# Nanobody mutations against a Streptomyces GyrI-like protein

The target is a GyrI-like domain-containing protein from Streptomyces, and the sequence here may be just one domain of it. The binding site centres on a beta strand, with neighbouring loops and a little of a helix.

Target sequence: MEPYTMPLAPLEALDAPPVAVEVVLLRHDPAEGFTYRQLATTLRRGMRPDQAARSLALLGEGDDTHVVHSTSWRTTRQGGITLTYLVHPDPAPGRPGIPLPEPHVIAYASRPGHPTPQGLEMGHVVAHAVRHLAFLEGSDPAIATHPELVRSLRSLPATTAGEIPYA

Starting nanobody (VHH) sequence: QLQLVESGGGLVQAGGSMRLSCAASGTLPPFVMGWHRQAPGKQRELVARISFDGTDYDDSVKGRFTISRDNTKNTVYLQMNSLKVEDTAVYYCAASLVIYYNDNNYFSYWGQGTQVTVSS

Modelled complex:
Amino acid sequence: MEPYTMPLAPLEALDAPPVAVEVVLLRHDPAEGFTYRQLATTLRRGMRPDQAARSLALLGEGDDTHVVHSTSWRTTRQGGITLTYLVHPDPAPGRPGIPLPEPHVIAYASRPGHPTPQGLEMGHVVAHAVRHLAFLEGSDPAIATHPELVRSLRSLPATTAGEIPYA
Amino acid sequence: QLQLVESGGGLVQAGGSMRLSCAASGTLPPFVMGWHRQAPGKQRELVARISFDGTDYDDSVKGRFTISRDNTKNTVYLQMNSLKVEDTAVYYCAASLVIYYNDNNYFSYWGQGTQVTVSS
């Protein structure tokens, strides 16, 4: 008899999915437009989400030469939460990035019962993050005091400010 | 520090099935785990990866291979069905505390590899 024996699970083995912190590392070049990198990690116990975002971007807690700003959050298929931050400028601009050729296109809510297409949702998450910061430019000193980001945000077409297209 | 130990490789006939396992041990659980393979004379290529956000597969294995993960054991599995001679390779487990969405091949930790041989 070789019955299944119940594995000895540690008490730390929880059913709850983790909280993730995601960083969009934004670049803007007048000739090339917007590009980005996207990284994520698990939010560890005792760490603030902004600390995790800075760590992902390889920035110190006292760095003020880069914008580090929360932009959104979403649930995942496994019931977890992803907290999204934007960082500008990208501290490692030599690493491969993904083009964002239409930053005026913003993700809207998926239709009920339909999974969001992979890759396409990521581009819409990034576009939403960029638009969110553009909306905040006039009112948030963390954005307004960074002229490179302000110039990049002002390059967006006027028709993208505050509009979310329906799918 | 994270160490990865693969098991489950070996010889199998074409059309058969095999399951690979990879156990991760270390101070922090990995955020993303995956499998790469390297056939003789070829570059190492991603086969499948899994994170808490989802899974990705190489087109050549979609529908035949399934990656899954047991977070309580920090173990990733690769169920390989309908195996073809072209699937013959050394299969490497890989893991990272950080996922780099722009670079499917970037992983910080690698196992020693396990040989999978599919005979006709």
């Amino acid at each position: 008899m070789e019955p299944y024996t119940m594995p000895l699970a540690p008490l730390e083995a929880l059913d709850a999915p983790p909280v993730a912190v995601e960083v969009v590392l934004l670049r803007h070049d007048p000739a090339e437009g917007f590009t980005y990198r996207q990284l994520a990690t698990t939010l560890r116990r005792g760490m603030r989400p902004d600390q995790a975002a800075r760590s992902l971007a390889l920035l110190g807690e006292g760095d003020d030469t880069h914008v580090v700003h929360s932009t959104s959050w979403r649930t995942t298929r496994q019931g977890g939460i992803t907290l999204t931050y934007l960082v500008h400028p990208d501290p490692a601009p030599g690493r491969p990035g993904i083009p964002l050729p239409e930053p005026h296109v913003i993700a809207y809510a998926s239709r009920p019962g339909h999974p969001t297409p992979q890759g396409l949702e990521m581009g819409h998450v990034v576009a939403h993050a960029v638009r969110h910061l553009a909306f905040l430019e006039g009112s948030d000193p963390a954005i307004a005091t960074h002229p490179e980001l302000v110039r990049s945000l002002r390059s967006l077409p006027a028709t993208t400010a505050g509009e979310i297209p329906y799918a | 520090q994270l160490q990865l130990v693969e098991s489950g490789g070996g010889l199998v006939q074409a059309g058969g099935s095999m399951r690979l396992s990879c156990a991760a041990s270390g101070t922090l659980p990995p955020f993303v785990m995956g499998w790469h393979r390297q056939a003789p004379g070829k570059q190492r290529e991603l086969v499948a990866r899994i994170s808490f956000d989802g899974t990705d597969y190489d087109d050549s294995v979609k529908g035949r291979f399934t990656i899954s993960r047991d977070n309580t054991k920090n173990t990733v599995y690769l169920q390989m069905n309908s195996l073809k001679v072209e699937d013959t390779a050394v299969y490497y487990c890989a893991a990272s505390l950080v996922i780099y969405y722009n670079d499917n091949n970037y992983f910080s930790y690698w196992g020693q590899g396990t040989q999978v041989t599919v005979s006709s």

All structures and outcomes here are computed predictions, so experiments might show something different. Numbering is sequential along each chain and follows no antibody scheme. Every mutation is in the binder, and each candidate is made from and compared with the parent, the best design so far.

## Candidate 1

Binder F31 in CDR1 rests against target A20, A40, T41 and T42, while binder S51 in CDR2 has no lasting contact. Would you expect F31->W with S51->R to destabilise the complex?

Prediction: Yes, the complex is likely destabilised, and the parent stays. No reliable binding pose emerges, so contacts cannot explain the loss. The larger ring or the added charge could be responsible.

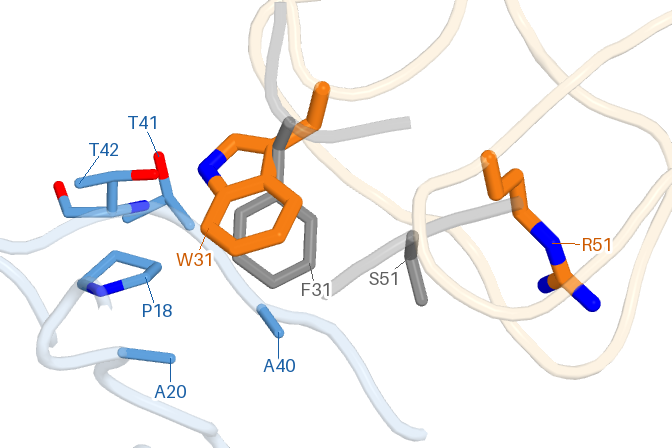
F31->W and S51->R near target A20, A40, T41 and T42, with old side chains gray, new ones orange and target residues blue. Throughout, dashed lines are the polar contacts of just the one model drawn; some don't hold up in repeat predictions, and the text doesn't count them.

## Candidate 2

In CDR3, the L97 backbone hydrogen-bonds to target T41, and Y100 lies against target L39. If the parent acquires L97->F and Y100->D, which direction would binding move?

Prediction: Sharply upward, most likely, and this becomes the parent. F97 keeps the backbone bond. D100 still touches target L39 and adds a salt bridge to target R95, although binder N102 loses its bond to the target Y36 backbone. The new charge pair is a plausible cause, but neither mutation is tested alone.

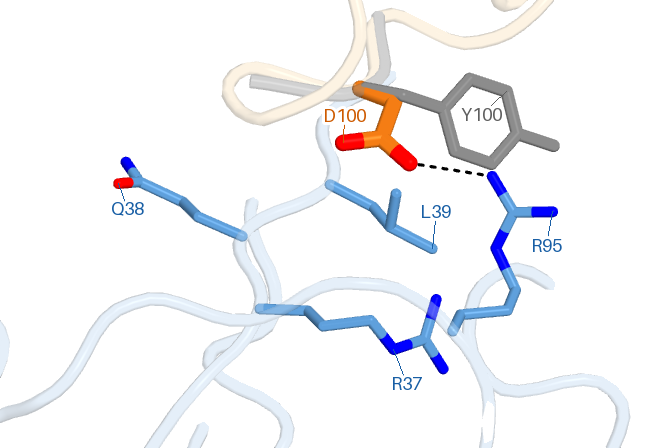
Y100->D with target R37, Q38, L39 and R95.

## Candidate 3

Binder F31 now touches target T42, and V98 in CDR3 nestles against target L39 and L56. Would F31->S with V98->Q help or hurt the interaction?

Prediction: Hurt, so the parent stays. S31 touches target A40 and bonds to its backbone, but Q98 only grazes target Q38 and L39. The binder shifts, giving its L28 new contacts while breaking its backbone bonds to target T41 and A40. A polar side chain probably suits the two leucines poorly, though the serine may also contribute.

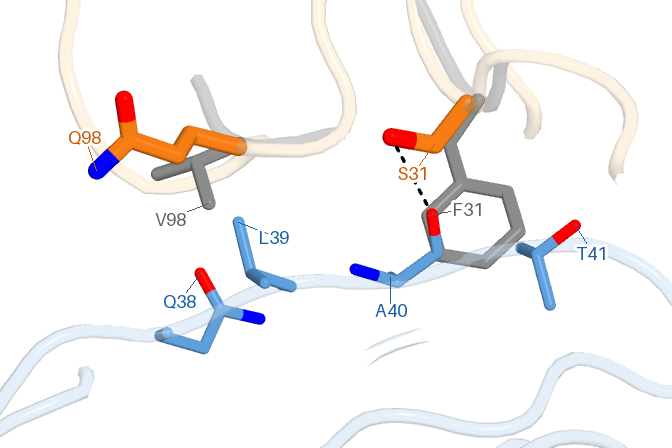
F31->S and V98->Q near target Q38 to T41, with the old binder laid onto the new pose.

## Candidate 4

D53 in CDR2 holds target R77 through a salt bridge and a backbone hydrogen bond. Y101 in CDR3 pairs backbones with target Q38 and covers target Q38 and A40. True or false: D53->E with Y101->G would outperform the parent in binding.

Prediction: False, it would underperform and is dropped. E53 reaches target T76 and T82 but sits near the like-charged target E22. G101 keeps the backbone pairing without the ring's contacts. Repulsion, lost packing or both may outweigh the extra hydrogen bonds that binder N102 gains.

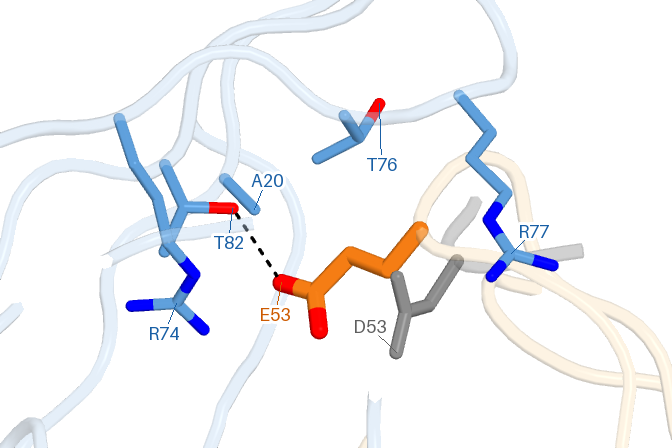
D53->E with target R74, T76, R77 and T82.

## Candidate 5

The ring of binder F31 leans on target T42. Would you expect F31->D to destabilise the complex?

Prediction: No, the complex is likely stabilised, and this becomes the parent. D31 hydrogen-bonds to target T41 and T42 and forms a salt bridge with target R44, which also gains a bond to the binder's P29 backbone. This patch of threonines and arginine probably prefers a side chain bearing a polar group to a purely hydrophobic ring.

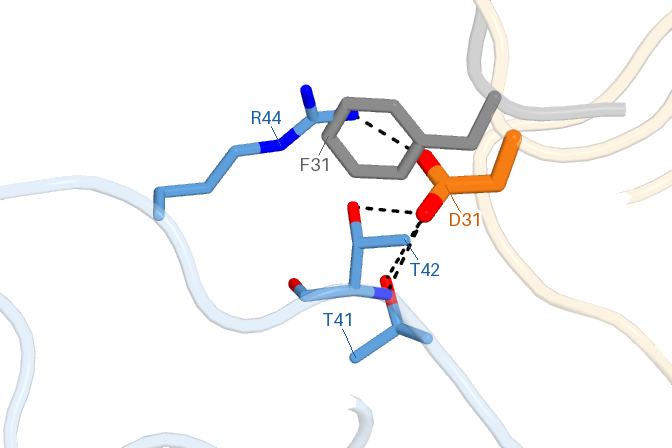
F31->D with target T41, T42 and R44.

## Candidate 6

I99 in CDR3 pairs backbones with target A40. Supposing the parent acquires I99->V, which way would binding move?

Prediction: Probably nowhere, and the parent stays. V99 keeps the backbone bond and also touches target A40. Both side chains are hydrophobic and beta-branched, a shape that favors extended backbones, so they may support the pairing equally well.

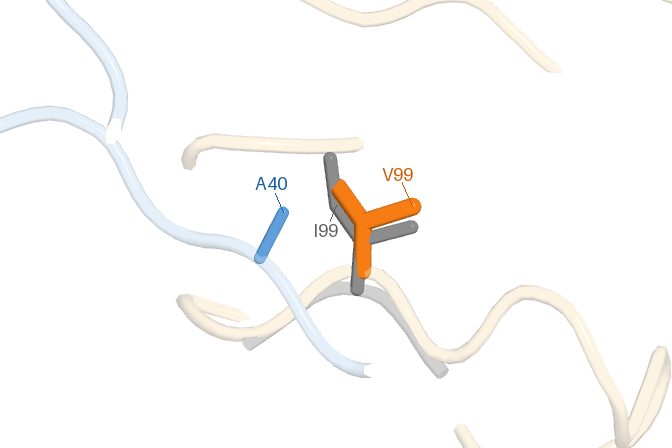
I99->V with target A40.

## Candidate 7

F52 in CDR2 sits against target A20. Would F52->T help or hurt the interaction?

Prediction: Neither, really, so the parent is kept. T52 gives up that contact and merely brushes target Q78. The ring's contact with a small alanine seems to be worth little.

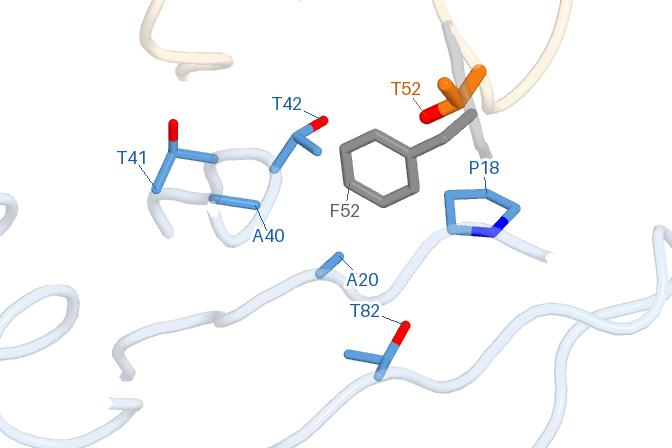
F52->T with target P18, A20, A40 and T82.

## Candidate 8

Binder D31 bonds to target T41, T42 and R44, and D103 in CDR3 forms a salt bridge with target R95. True or false: D31->T with D103->Q would outperform the parent in binding.

Prediction: False, the two would roughly tie, and the parent stays. T31 touches target T41 and still hydrogen-bonds to target T42, while Q103 hardly reaches target R95. Both salt bridges disappear, suggesting that neither is essential, although the two mutations could offset each other.

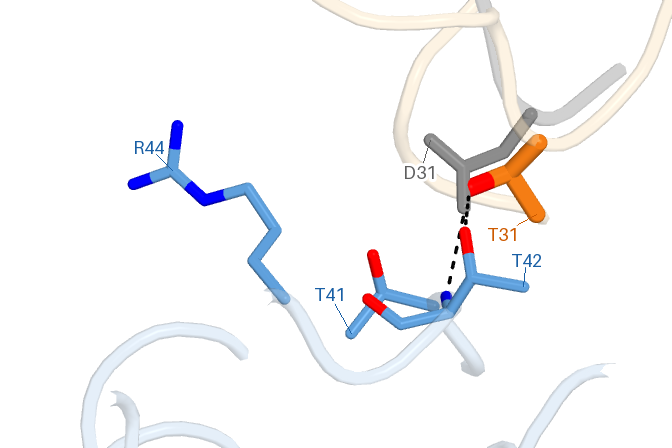
D31->T with target T41, T42 and R44.

## Candidate 9

Binder F52 makes a hydrophobic contact with target A20. Would you expect F52->N to destabilise the complex?

Prediction: No, stability likely stays about the same, and so the parent stands. N52 has only a glancing contact with target Q78. As with threonine, a small polar residue appears able to replace the ring.

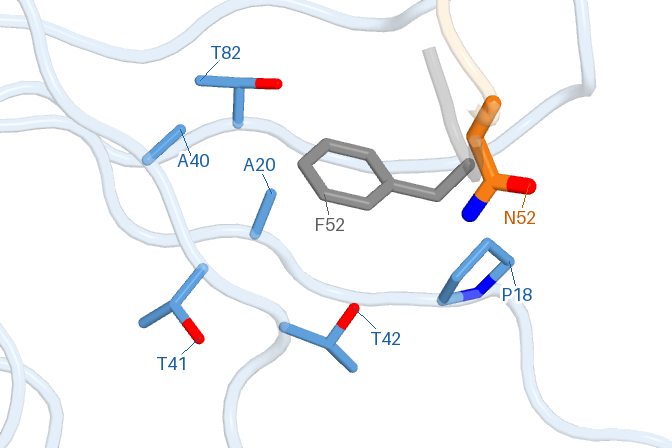
F52->N with target P18, A20, A40 and T82.

## Candidate 10

Binder I99 and Y101 pair backbones with target A40 and Q38 respectively, and the tyrosine lies across both. If the parent acquires I99->Q and Y101->H, which direction would binding move?

Prediction: Steeply downward, most likely, so neither is kept. Both backbone bonds survive, but H101 touches only target Q38. Lost cover over target A40 and lost beta branching at binder position 99 may both matter, though the small change in contacts hardly explains so large a drop.

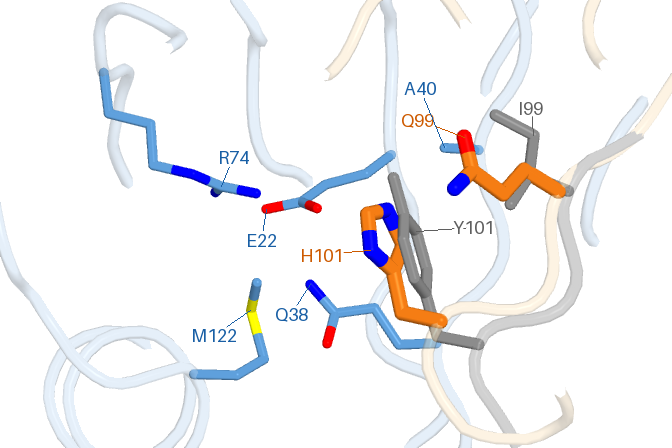
I99->Q and Y101->H with target E22, Q38, A40 and R74.

## Candidate 11

Binder F52 still rests on target A20. Would F52->D help or hurt the interaction?

Prediction: Neither, really, and the parent stays. The D52 backbone hydrogen-bonds to target Q78, and binder L28 gains contact with target R44. With three different replacements tying, this position looks tolerant.

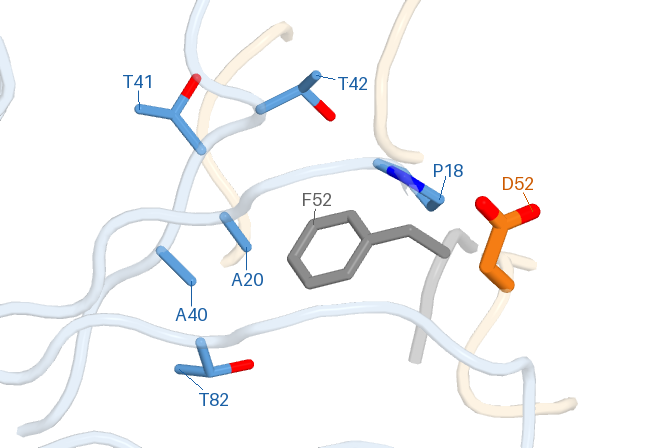
F52->D with target P18, A20, A40 and T82.

## Candidate 12

Binder I99 bonds to the target A40 backbone, and binder D103 pairs with target R95. True or false: I99->V with D103->G would outperform the parent in binding.

Prediction: False, it would underperform and is set aside. V99 keeps its bond, but G103 makes no lasting contact, and target R95 also loses binder D100 and Y106. Since I99->V alone is neutral, glycine is the likelier cause. Glutamine is tolerated here in candidate 8, so the trouble may be a loosened loop more than a missing charge.

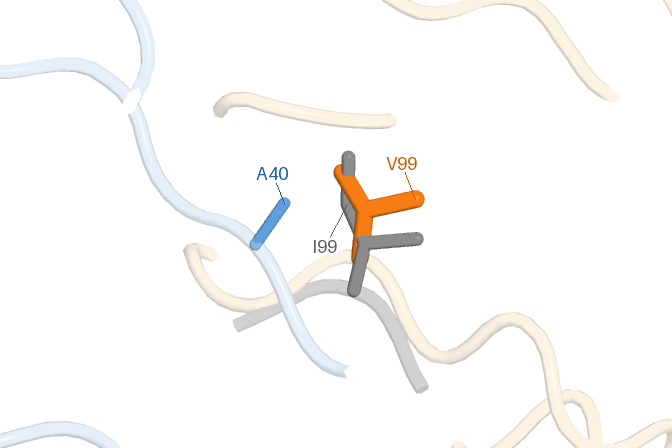
I99->V beside target A40.

## Candidate 13

Binder Y101 spans target Q38 and A40. Would you expect Y101->H alone to destabilise the complex?

Prediction: Yes, the complex is likely destabilised, and the parent stays. H101 keeps its backbone bond and contact with target Q38, but the smaller, more polar ring misses target A40, which probably explains the cost. The loss is milder than in candidate 10, implying that I99->Q adds harm there.

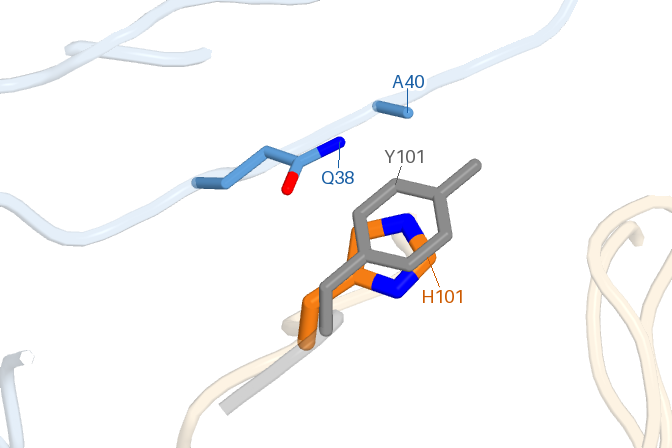
Y101->H with target Q38 and A40.

## Candidate 14

N104 in CDR3 makes no consistent contact with the target. Supposing the parent acquires N104->K, which way would binding move?

Prediction: Upward, most likely, and this becomes the parent. K104 has no regular target partner either. Elsewhere, binder Y101 gains contact with target L39, and binder Y106 leaves target R95. An indirect effect on loop shape is possible, but the contacts offer no clear explanation.

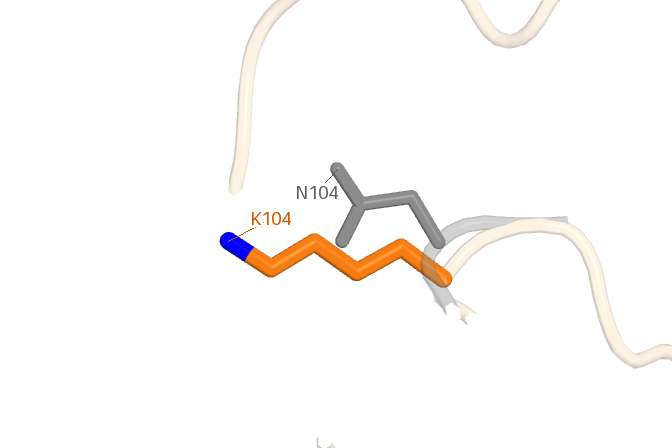
N104->K, with no target residue close enough to be drawn.

## Candidate 15

Binder Y101 now covers target Q38, L39 and A40 while pairing backbones with Q38. Would Y101->P help or hurt the interaction?

Prediction: Hurt, and badly, so the parent stays. P101 touches target Q38 but loses the backbone bond. Binder N102 rearranges its contacts, and binder D100 loses its salt bridge to target R95. Proline has no amide hydrogen to donate and restricts the backbone, so it probably disrupts this whole stretch.

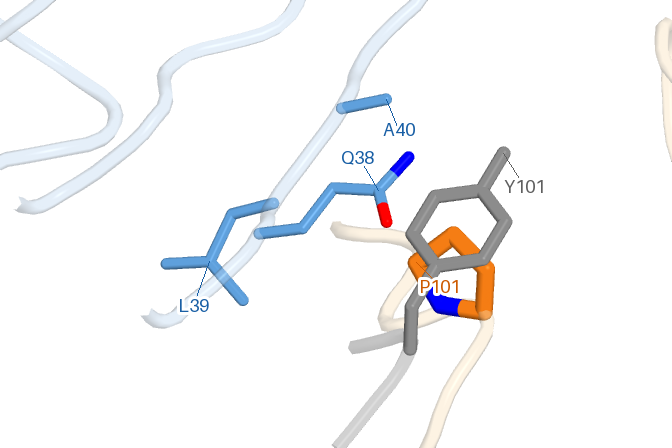
Y101->P with target Q38, L39 and A40.

## Candidate 16

Binder D31 touches target T41, hydrogen-bonds to target T42 and pairs with target R44. True or false: D31->Y would outperform the parent in binding.

Prediction: False, the two would roughly tie, and the parent is kept. Y31 lies against target A20, T41 and T42, perhaps trading polar bonds for broader contact. Its hydroxyl may suit this patch better than bare phenylalanine does, though no modelled hydrogen bond confirms that.

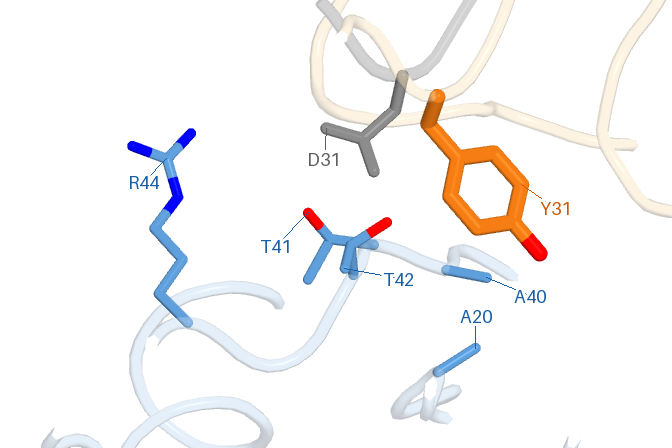
D31->Y with target A20, T41, T42 and R44.

## Candidate 17

Binder I99 touches target A40 and pairs with its backbone. Would you expect I99->R to destabilise the complex?

Prediction: Yes, the complex is likely destabilised, and the parent stays. R99 keeps both interactions, but binder F52, Y101 and D103 lose their contacts with target A20, L39 and R95 respectively. A long, charged side chain probably unsettles its neighbours where compact isoleucine or valine fits.

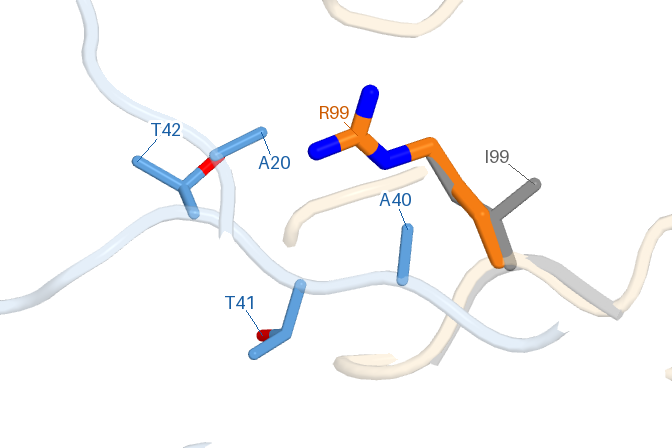
I99->R with target A20, A40, T41 and T42.

## The best design

Candidate 14 is the best overall and is predicted to bind far better than the start. It carries F31->D, L97->F, Y100->D and N104->K, and its interface is modelled with confidence.

Final sequence: QLQLVESGGGLVQAGGSMRLSCAASGTLPPDVMGWHRQAPGKQRELVARISFDGTDYDDSVKGRFTISRDNTKNTVYLQMNSLKVEDTAVYYCAASFVIDYNDKNYFSYWGQGTQVTVSS

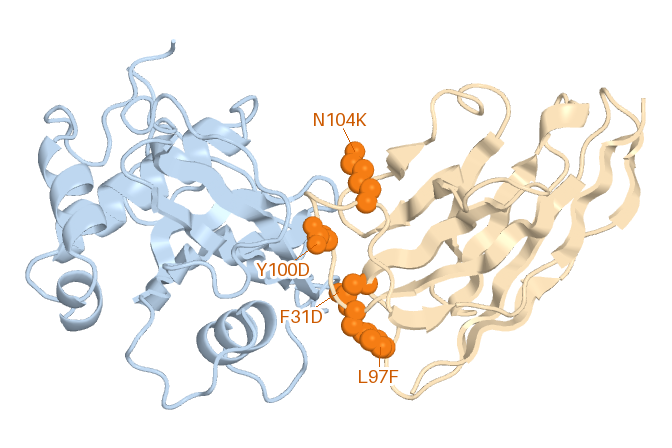
The whole final complex, with the target pale blue, the binder pale orange and side chains that differ from the start as orange spheres.

## What this target wants from a binder

The predictions favor a CDR3 that runs along the target strand from Q38 to T41, held by backbone hydrogen bonds from binder positions 97, 99 and 101. In that stretch they favor hydrophobic V98 against target L39 and L56, isoleucine or valine at 99, and tyrosine at 101. Binder F97 and D100 together give the largest predicted gain, with the aspartate facing target R95.

At binder position 31, aspartate beats phenylalanine, but charge appears optional: tyrosine ties with it, as does threonine alongside D103->Q. Binder position 52 accepts threonine, asparagine or aspartate in place of its ring, and lysine is favored at 104 for unclear reasons.

The predictions argue against proline or histidine at binder position 101, long polar side chains at 99 and probably glycine at 103. F31->W with S51->R, F31->S with V98->Q, and D53->E with Y101->G are also disfavored, though only as pairs.